Antibody substitutions against a RelE/StbE toxin

The target is a RelE/StbE family mRNA interferase toxin from a type II toxin-antitoxin system of the Patescibacteria group.

Target sequence: MIVTTTRKFDKKFRKQSIQIKTAFKNRVEIFLKNSDDPILKIHRLSGKLRDLWSFNVTGDVRVVFDRSRREIAIFVDIGTHSELYS

Starting antibody Fv, numbered sequentially along each chain: VH: QITLKESGPTLVKPTQTLTLTCTVSGFSLTDYSINWIRQPPGKALEWLGVINWFDMTTYNAAFMSRLTITKDNSKNQVVLTMNNMDPVDTATYYCARESTIGDSVPFDYWGQGTLVTVSS VL: DIQMTQSPSSLSASVGDRVTITCKASQDIGNDLAWYQQKPGKAPKLLIYDATNRYTGVPDRFSGSGYGTDFTFTISSLQPEDIATYFCQQLYDYPLTFGQGTKLEIK

Predicted structure:
């Protein structure tokens, strides 16, 4: 599994709290080992984001990613449920 | 003490491959991205690319076809490889860190730089 | 690519003077801009990030302002040790790009 990011993701990630950044590091380690781990709550998105997926960083904070290629995940956005889907 | 240091050959012949190593101390490559930047003599800085804390790379499209950045977290090293060197690639090459954990501060520490001359 | 245009390219001023350098982005970059100081033969040093935030240990005579496309870097009272080249960097989009620099000299 190879992970890449967009500049949009990097920009939003840089502005997250230290707690969210630390949680993200732990979740990415899990994601790289087993992207089907139940703690991630991975699911496909709907609507305008229907070709994208999300996994949980915390109870409210999510990462939006593209997994169109089996071996590559592209992280495109991070934020709370309301920030991402409203 | 936070340090970055570039090492490698200072003279390269045209068409040869340049390999530079950035050795870091005082921080973990699992917490910081490493950017490579060069500065031709008397000219502006040029960003070459980045390798982030989870081993993803992004390259400047102008160099993408001949540029590779890799790292070894256990050795505290990031390696720049640039193929097919040309005299226009003569520059001082820097590595610089960028935070992805903790304070959101870009390019706060740089190596001292190494001048690479490409000449017959 | 986002072009960063600095003005002026060089500047001569006296100790105690107020110095202003501008940087213009070719598109809206929000506040994703940093300012650096570079002395001859040395690596750049970060002074300002997010357009207005002074980096740790940077004297308060250095400041930045601006948002969007037009940015200003100010030294409120020039000191002898401030002789350097100053340049901006956008961090909004890849490739990350730098201004061409402003060479600052003391009269």
């Amino acid at each position: 599994m190879i992970v890449t990011t967009t500049r949009k993701f990097d920009k939003k990630f840089r502005k997250q709290s230290i707690q969210i950044k630390t949680a993200f590091k732990n979740r990415v380690e899990i994601f790289l080992k087993n992207s089907d781990d139940p703690i991630l709550k991975i699911h496909r998105l709907s609507g305008k984001l229907r070709d994208l997926w999300s996994f949980n960083v915390t109870g409210d904070v999510r990462v939006v990613f593209d997994r169109s290629r089996r071996e590559i995940a592209i992280f495109v956005d991070i934020g709370t449920h309301s920030e991402l889907y409203s | 003490q936070i340090t970055l240091k570039e090492s490698g050959p200072t003279l390269v012949k045209p068409t040869q491959t340049l390999t530079l190593t950035c050795t870091v101390s005082g921080f973990s490559l699992t917490d910081y991205s490493i950017n490579w930047i060069r500065q031709p003599p008397g000219k502006a800085l040029e960003w070459l690319g980045v390798i982030n804390w989870f081993d993803m790379t992004t390259y400047n499209a102008a160099f993408m076809s001949r540029l590779t950045i890799t790292k070894d977290n256990s050795k505290n090293q990031v390696v720049l490889t640039m193929n097919n060197m040309d005299p226009v690639d003569t520059a001082t090459y820097y590595c610089a860190r960028e935070s992805t954990i903790g304070d959101s501060v870009p390019f706060d520490y740089w190596g001292q730089g190494t001048l690479v001359t490409v000449s017959s | 690519d986002i072009q960063m245009t600095q003005s002026p390219s060089s500047l001569s001023a006296s100790v105690g003077d107020r110095v202003t350098i501008t940087c213009k982005a070719s598109q809206d970059i929000g506040n994703d801009l940093a300012w650096y100081q570079q002395k001859p033969g040395k690596a750049p040093k970060l002074l300002i990030y997010d357009a207005t935030n002074r980096y740790t240990g940077v004297p308060d005579r250095f400041s930045g302002s601006g948002y969007g496309t037009d940015f200003t870097f100010t030294i409120s009272s020039l000191q002898p040790e401030d002789i350097a080249t100053y340049f901006c960097q956008q961090l909004y989009d890849y490739p990350l790009t730098f201004g061409q620099g402003t060479k600052l000299e003391i009269k």

All structures and outcomes here are computed rather than measured, with each effect drawn from comparing how predicted interfaces score.

What does light-chain N31->D do in CDR-L1? Prediction: the variant scores about level with the starting design, which remains the working design. Asparagine only grazes target K15, and aspartate, despite its complementary charge, makes no lasting contact.

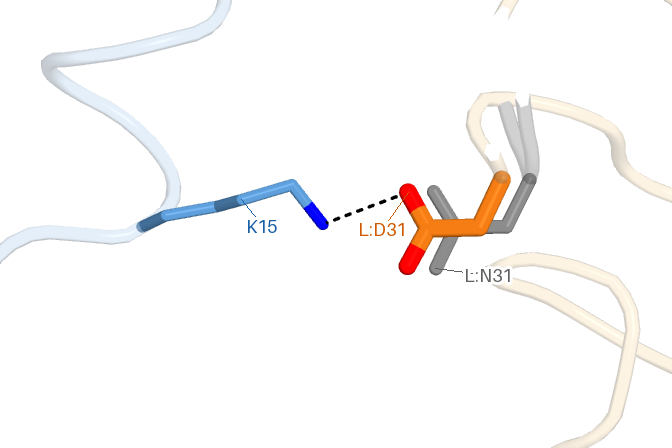
Light-chain N31->D near target K15, with the old side chain gray, the new one orange and the target blue. These views use one predicted model apiece and draw its polar contacts as dashes; the discussion ignores those that don't recur across predictions.

What happens with light-chain Y94->R in CDR-L3? Prediction: affinity is expected to be lower. Tyrosine lies against target R7 and hydrogen bonds to target D10, whereas the arginine variant cannot be placed reliably. A positive charge beside target R7 may be a poor replacement for the ring.

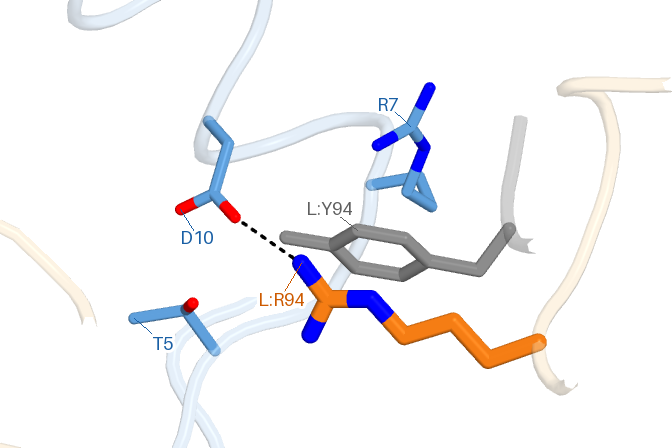
Light-chain Y94->R with target T5, R7 and D10.

How does a charge reversal, heavy-chain E98->K in CDR-H3, fare? Prediction: it scores below the working design. Glutamate forms a salt bridge with target R14. Lysine would presumably repel that arginine, although the modelled complex is too uncertain to show it.

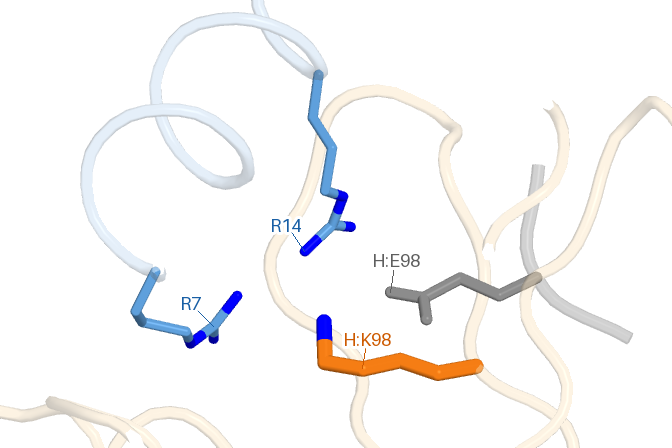
Heavy-chain E98->K with target R7 and R14.

What follows from heavy-chain M56->N in CDR-H2? Prediction: the score hardly moves, and methionine stays. Methionine rests on target V3, T4 and T5. Asparagine keeps the contact with target V3 and hydrogen bonds to its backbone, which may offset the reduced packing.

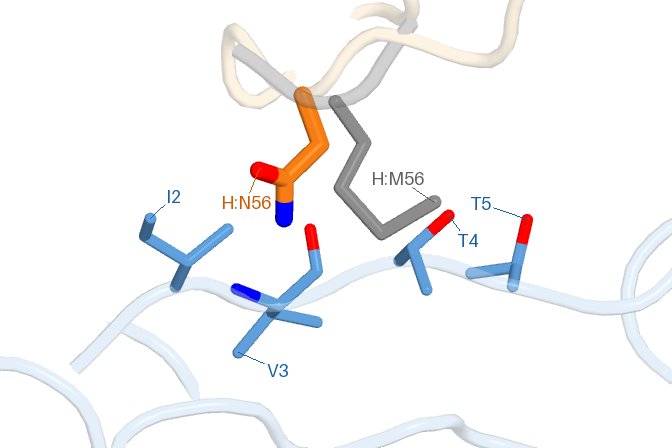
Heavy-chain M56->N with target I2, V3, T4 and T5.

And heavy-chain T58->E, further along that loop? Prediction: it is inferior by the score. Threonine only brushes target T5 in this pose, and the glutamate variant has no dependable placement, so these contacts leave the result unexplained.

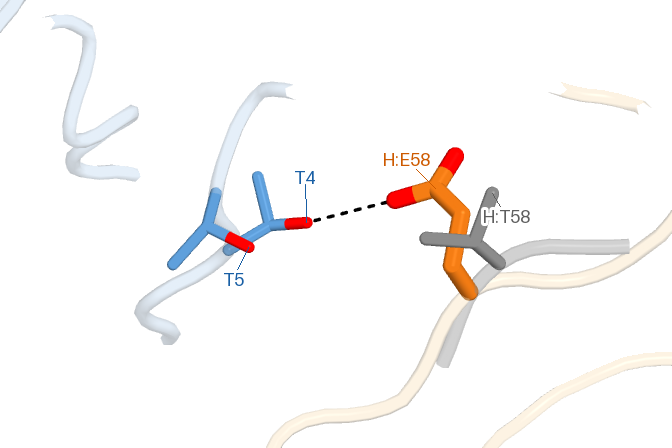
Heavy-chain T58->E beside target T4 and T5.

What if CDR-L3 carries light-chain Y94->V? Prediction: computed affinity is lower. Valine has neither the ring that covers target R7 nor the hydroxyl that reaches target D10. That is a plausible cause, though the variant's pose is uncertain.

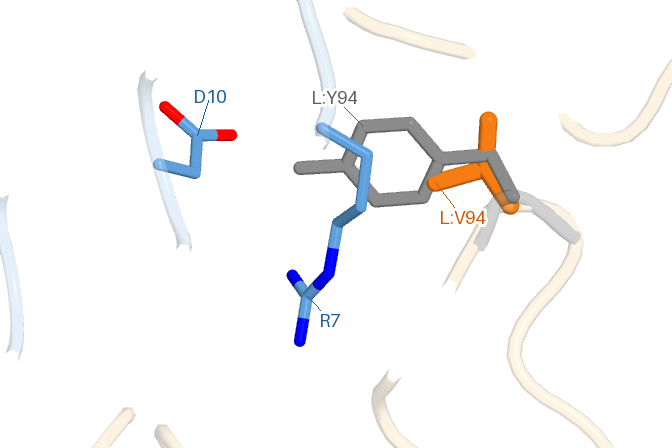
Light-chain Y94->V laid onto the earlier design's pose, with target R7 and D10.

What comes of exchanging aromatics in CDR-H2, with heavy-chain W53->F? Prediction: the variant scores above the working design and replaces it. Tryptophan leans on target F24 and K25, while phenylalanine meets target F13 and K21 in a shifted pose. Heavy-chain F54 gives up target V28 and gains F13 and K25, heavy-chain M56 trades target T4 for F24, and heavy-chain D31 loses its salt bridge to target K25. The smaller ring may let the loop fit more closely around the target's phenylalanines.

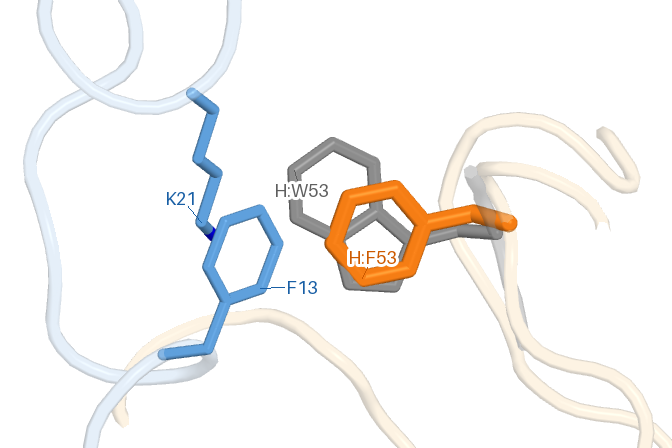
Heavy-chain W53->F with target F13 and K21, the old binder laid onto the new pose.

On this background, how does heavy-chain E98->H in CDR-H3 compare? Prediction: a loss in modelled affinity. Glutamate now forms salt bridges with target R7 and R14, whereas histidine merely rests against R14. The heavy-chain T58 hydrogen bond to target T5 and light-chain L91 packing against target R7 also go. Together with the lysine result, this suggests that the position needs negative charge.

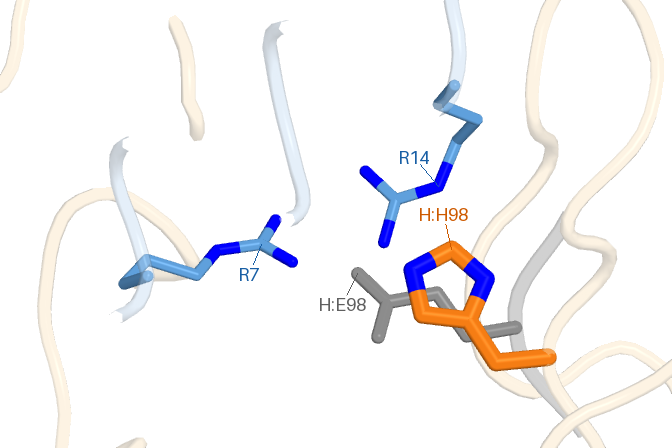
Heavy-chain E98->H with target R7 and R14.

What about an amide in CDR-H2, heavy-chain T58->N? Prediction: it scores below the working design. In the shifted pose, threonine hydrogen bonds to target T4 and T5 and to the backbone of T5. Asparagine retains only the backbone bond, and heavy-chain F54 loses contact with target F13. The amide apparently fits this strand less well.

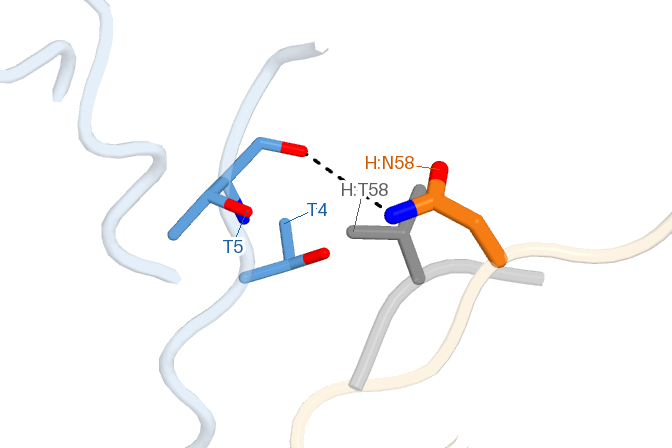
Heavy-chain T58->N beside target T4 and T5.

Does lengthening an acid in CDR-H3, heavy-chain D103->E, matter? Prediction: computed affinity is essentially unchanged, and aspartate is kept. Aspartate just skims target R14, and glutamate finds no stable partner. Heavy-chain S104 gains a hydrogen bond to target R14, without evident benefit.

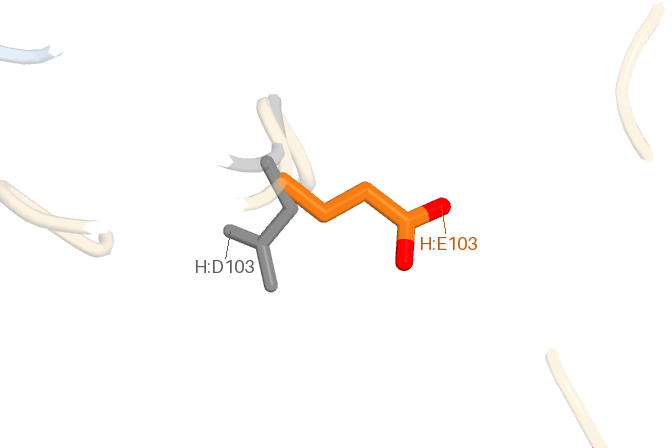
Heavy-chain D103->E, with no target residue close enough to draw.

Where does light-chain Y94->Q in CDR-L3 rank? Prediction: far below the working design. Tyrosine now lies against target T6, R7 and D10 and hydrogen bonds to D10, while the glutamate-sized amide yields no trustworthy pose. Since arginine and valine also fall short, the combination of ring and hydroxyl probably matters.

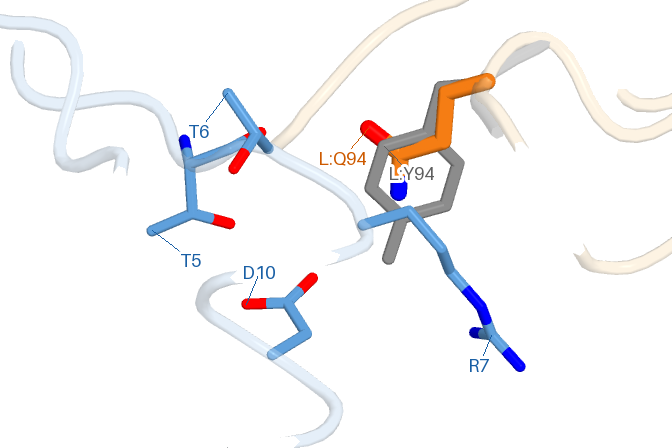
Light-chain Y94->Q laid onto the earlier design's pose, with target T5, T6, R7 and D10.

What does heavy-chain T58->D bring to CDR-H2? Prediction: a large loss in expected affinity. Aspartate still hydrogen bonds to target T4 and T5, but lacks threonine's bond to the backbone and puts negative charge near target D10. These costs seem to outweigh new contacts from heavy-chain I101 to target K21 and from light-chain Y92 to target K11.

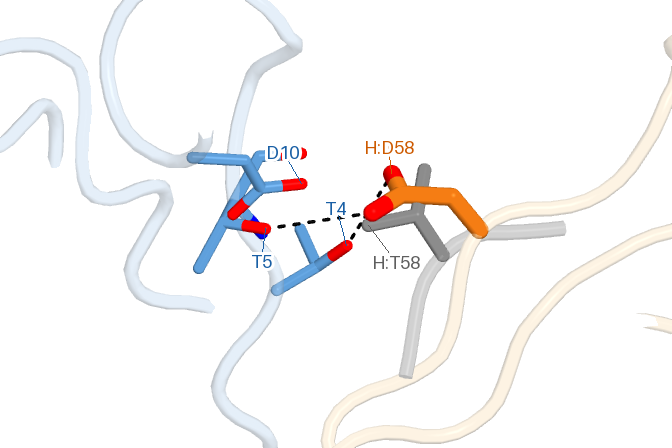
Heavy-chain T58->D with target T4, T5 and D10.

And a nonpolar residue there, heavy-chain T58->I? Prediction: it is inferior by the score. Isoleucine branches like threonine but has no hydroxyl, so the hydrogen bonds to target T4 and T5 give way to glancing contact. Branching alone appears insufficient.

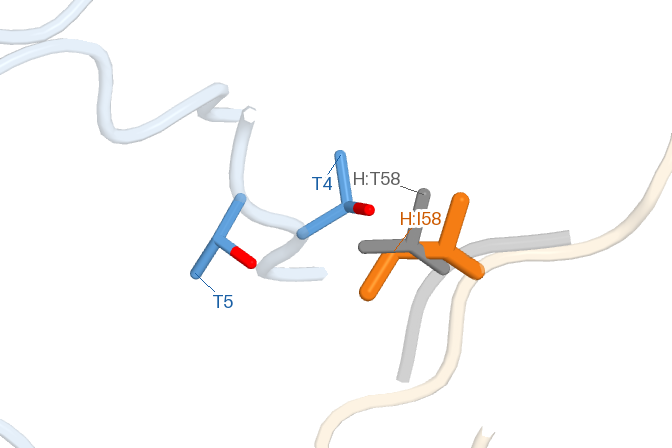
Heavy-chain T58->I beside target T4 and T5.

How does isoleucine fare nearby in CDR-H2, as heavy-chain M56->I? Prediction: modelled affinity is higher, and the substitution joins the working design. Methionine touches target V3, T5, F24 and F75, while isoleucine touches target V3, T4 and F24. The contacts alone do not explain the gain, but a less flexible side chain may settle into this patch at less cost.

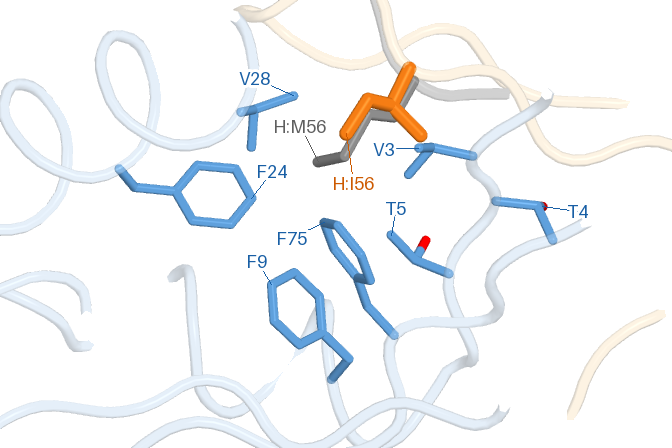
Heavy-chain M56->I among target V3, T4, T5, F9, F24, V28 and F75.

What happens when heavy-chain V105->E adds a charge to CDR-H3? Prediction: it is superior by the score and is carried forward. Valine has no consistent target contact, whereas glutamate forms a salt bridge with target R14 and, through its backbone, a hydrogen bond to target R7. The backbones of heavy-chain D31, heavy-chain S104 and light-chain L91 gain hydrogen bonds to target R14, R7 and K11, respectively. Heavy-chain E98 gives up target R14, and light-chain L91 stops packing against target R7. Giving each arginine its own acid may account for the benefit.

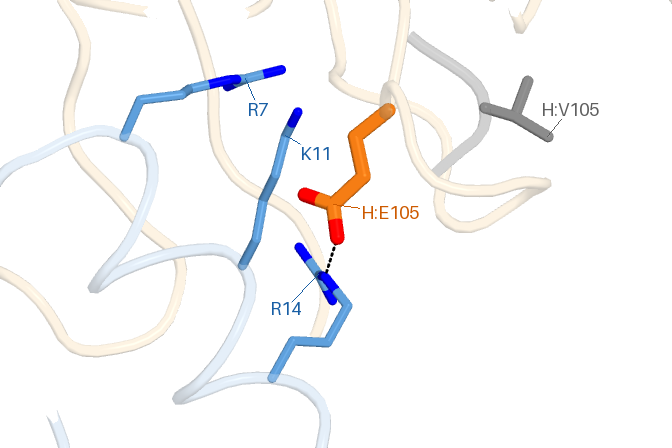
Heavy-chain V105->E with target R7, K11 and R14, the old binder laid onto the new pose.

What is the effect of heavy-chain I34->V in CDR-H1? Prediction: it scores about the same, so isoleucine remains. Neither residue steadily engages the target, which probably explains why the smaller side chain makes little difference.

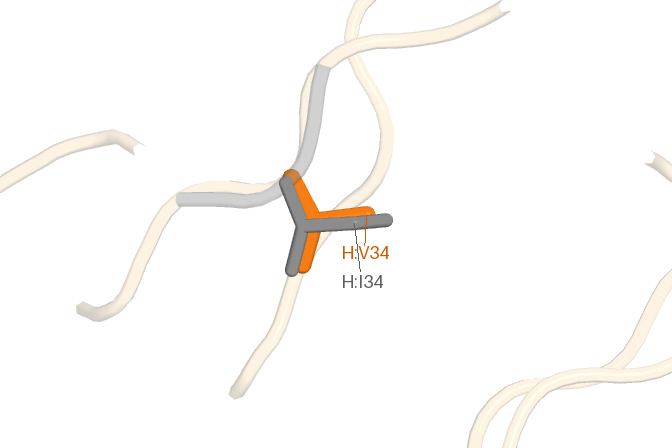
Heavy-chain I34->V, with no target residue close enough to draw.

The best design overall carries heavy-chain W53->F/M56->I/V105->E. It scores far above the start, and its interface is predicted with confidence.

Final sequence: VH: QITLKESGPTLVKPTQTLTLTCTVSGFSLTDYSINWIRQPPGKALEWLGVINFFDITTYNAAFMSRLTITKDNSKNQVVLTMNNMDPVDTATYYCARESTIGDSEPFDYWGQGTLVTVSS VL: DIQMTQSPSSLSASVGDRVTITCKASQDIGNDLAWYQQKPGKAPKLLIYDATNRYTGVPDRFSGSGYGTDFTFTISSLQPEDIATYFCQQLYDYPLTFGQGTKLEIK

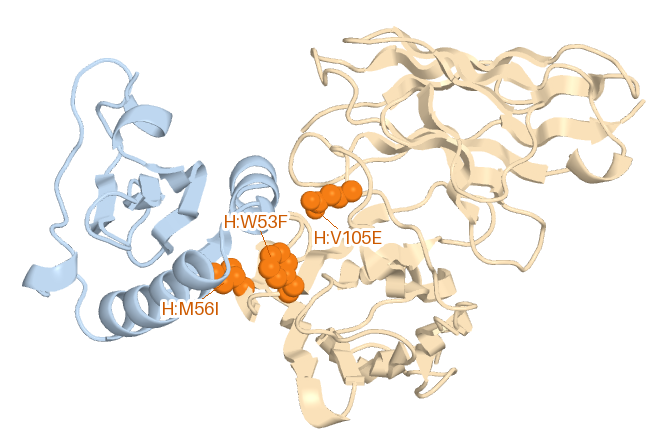
The whole final complex, with the target pale blue, the binder pale orange and side chains that differ from the start as orange spheres.

What, then, does this target want? The predictions favor hydrophobic packing from heavy-chain CDR-H2: F53 against target F13, R14 and K21, F54 against target T5, F9, F13 and F24, and I56 against target F24 and the strand from V3 to T5. Beside them, heavy-chain T58 supplies a small, neutral hydroxyl group for hydrogen bonding to that strand.

Along the target's basic helix, they favor well-placed acids: heavy-chain E98 for target R7 and heavy-chain E105 for target R14, with the unvaried light-chain D32 meeting target K11. Light-chain Y94 provides a ring for target R7 and a hydroxyl for target D10.

The predictions argue against replacing that tyrosine, removing the negative charge at heavy-chain 98, or exchanging heavy-chain T58, especially for aspartate near target D10. An added acid that reaches no partner, as at light-chain 31, brings no predicted gain.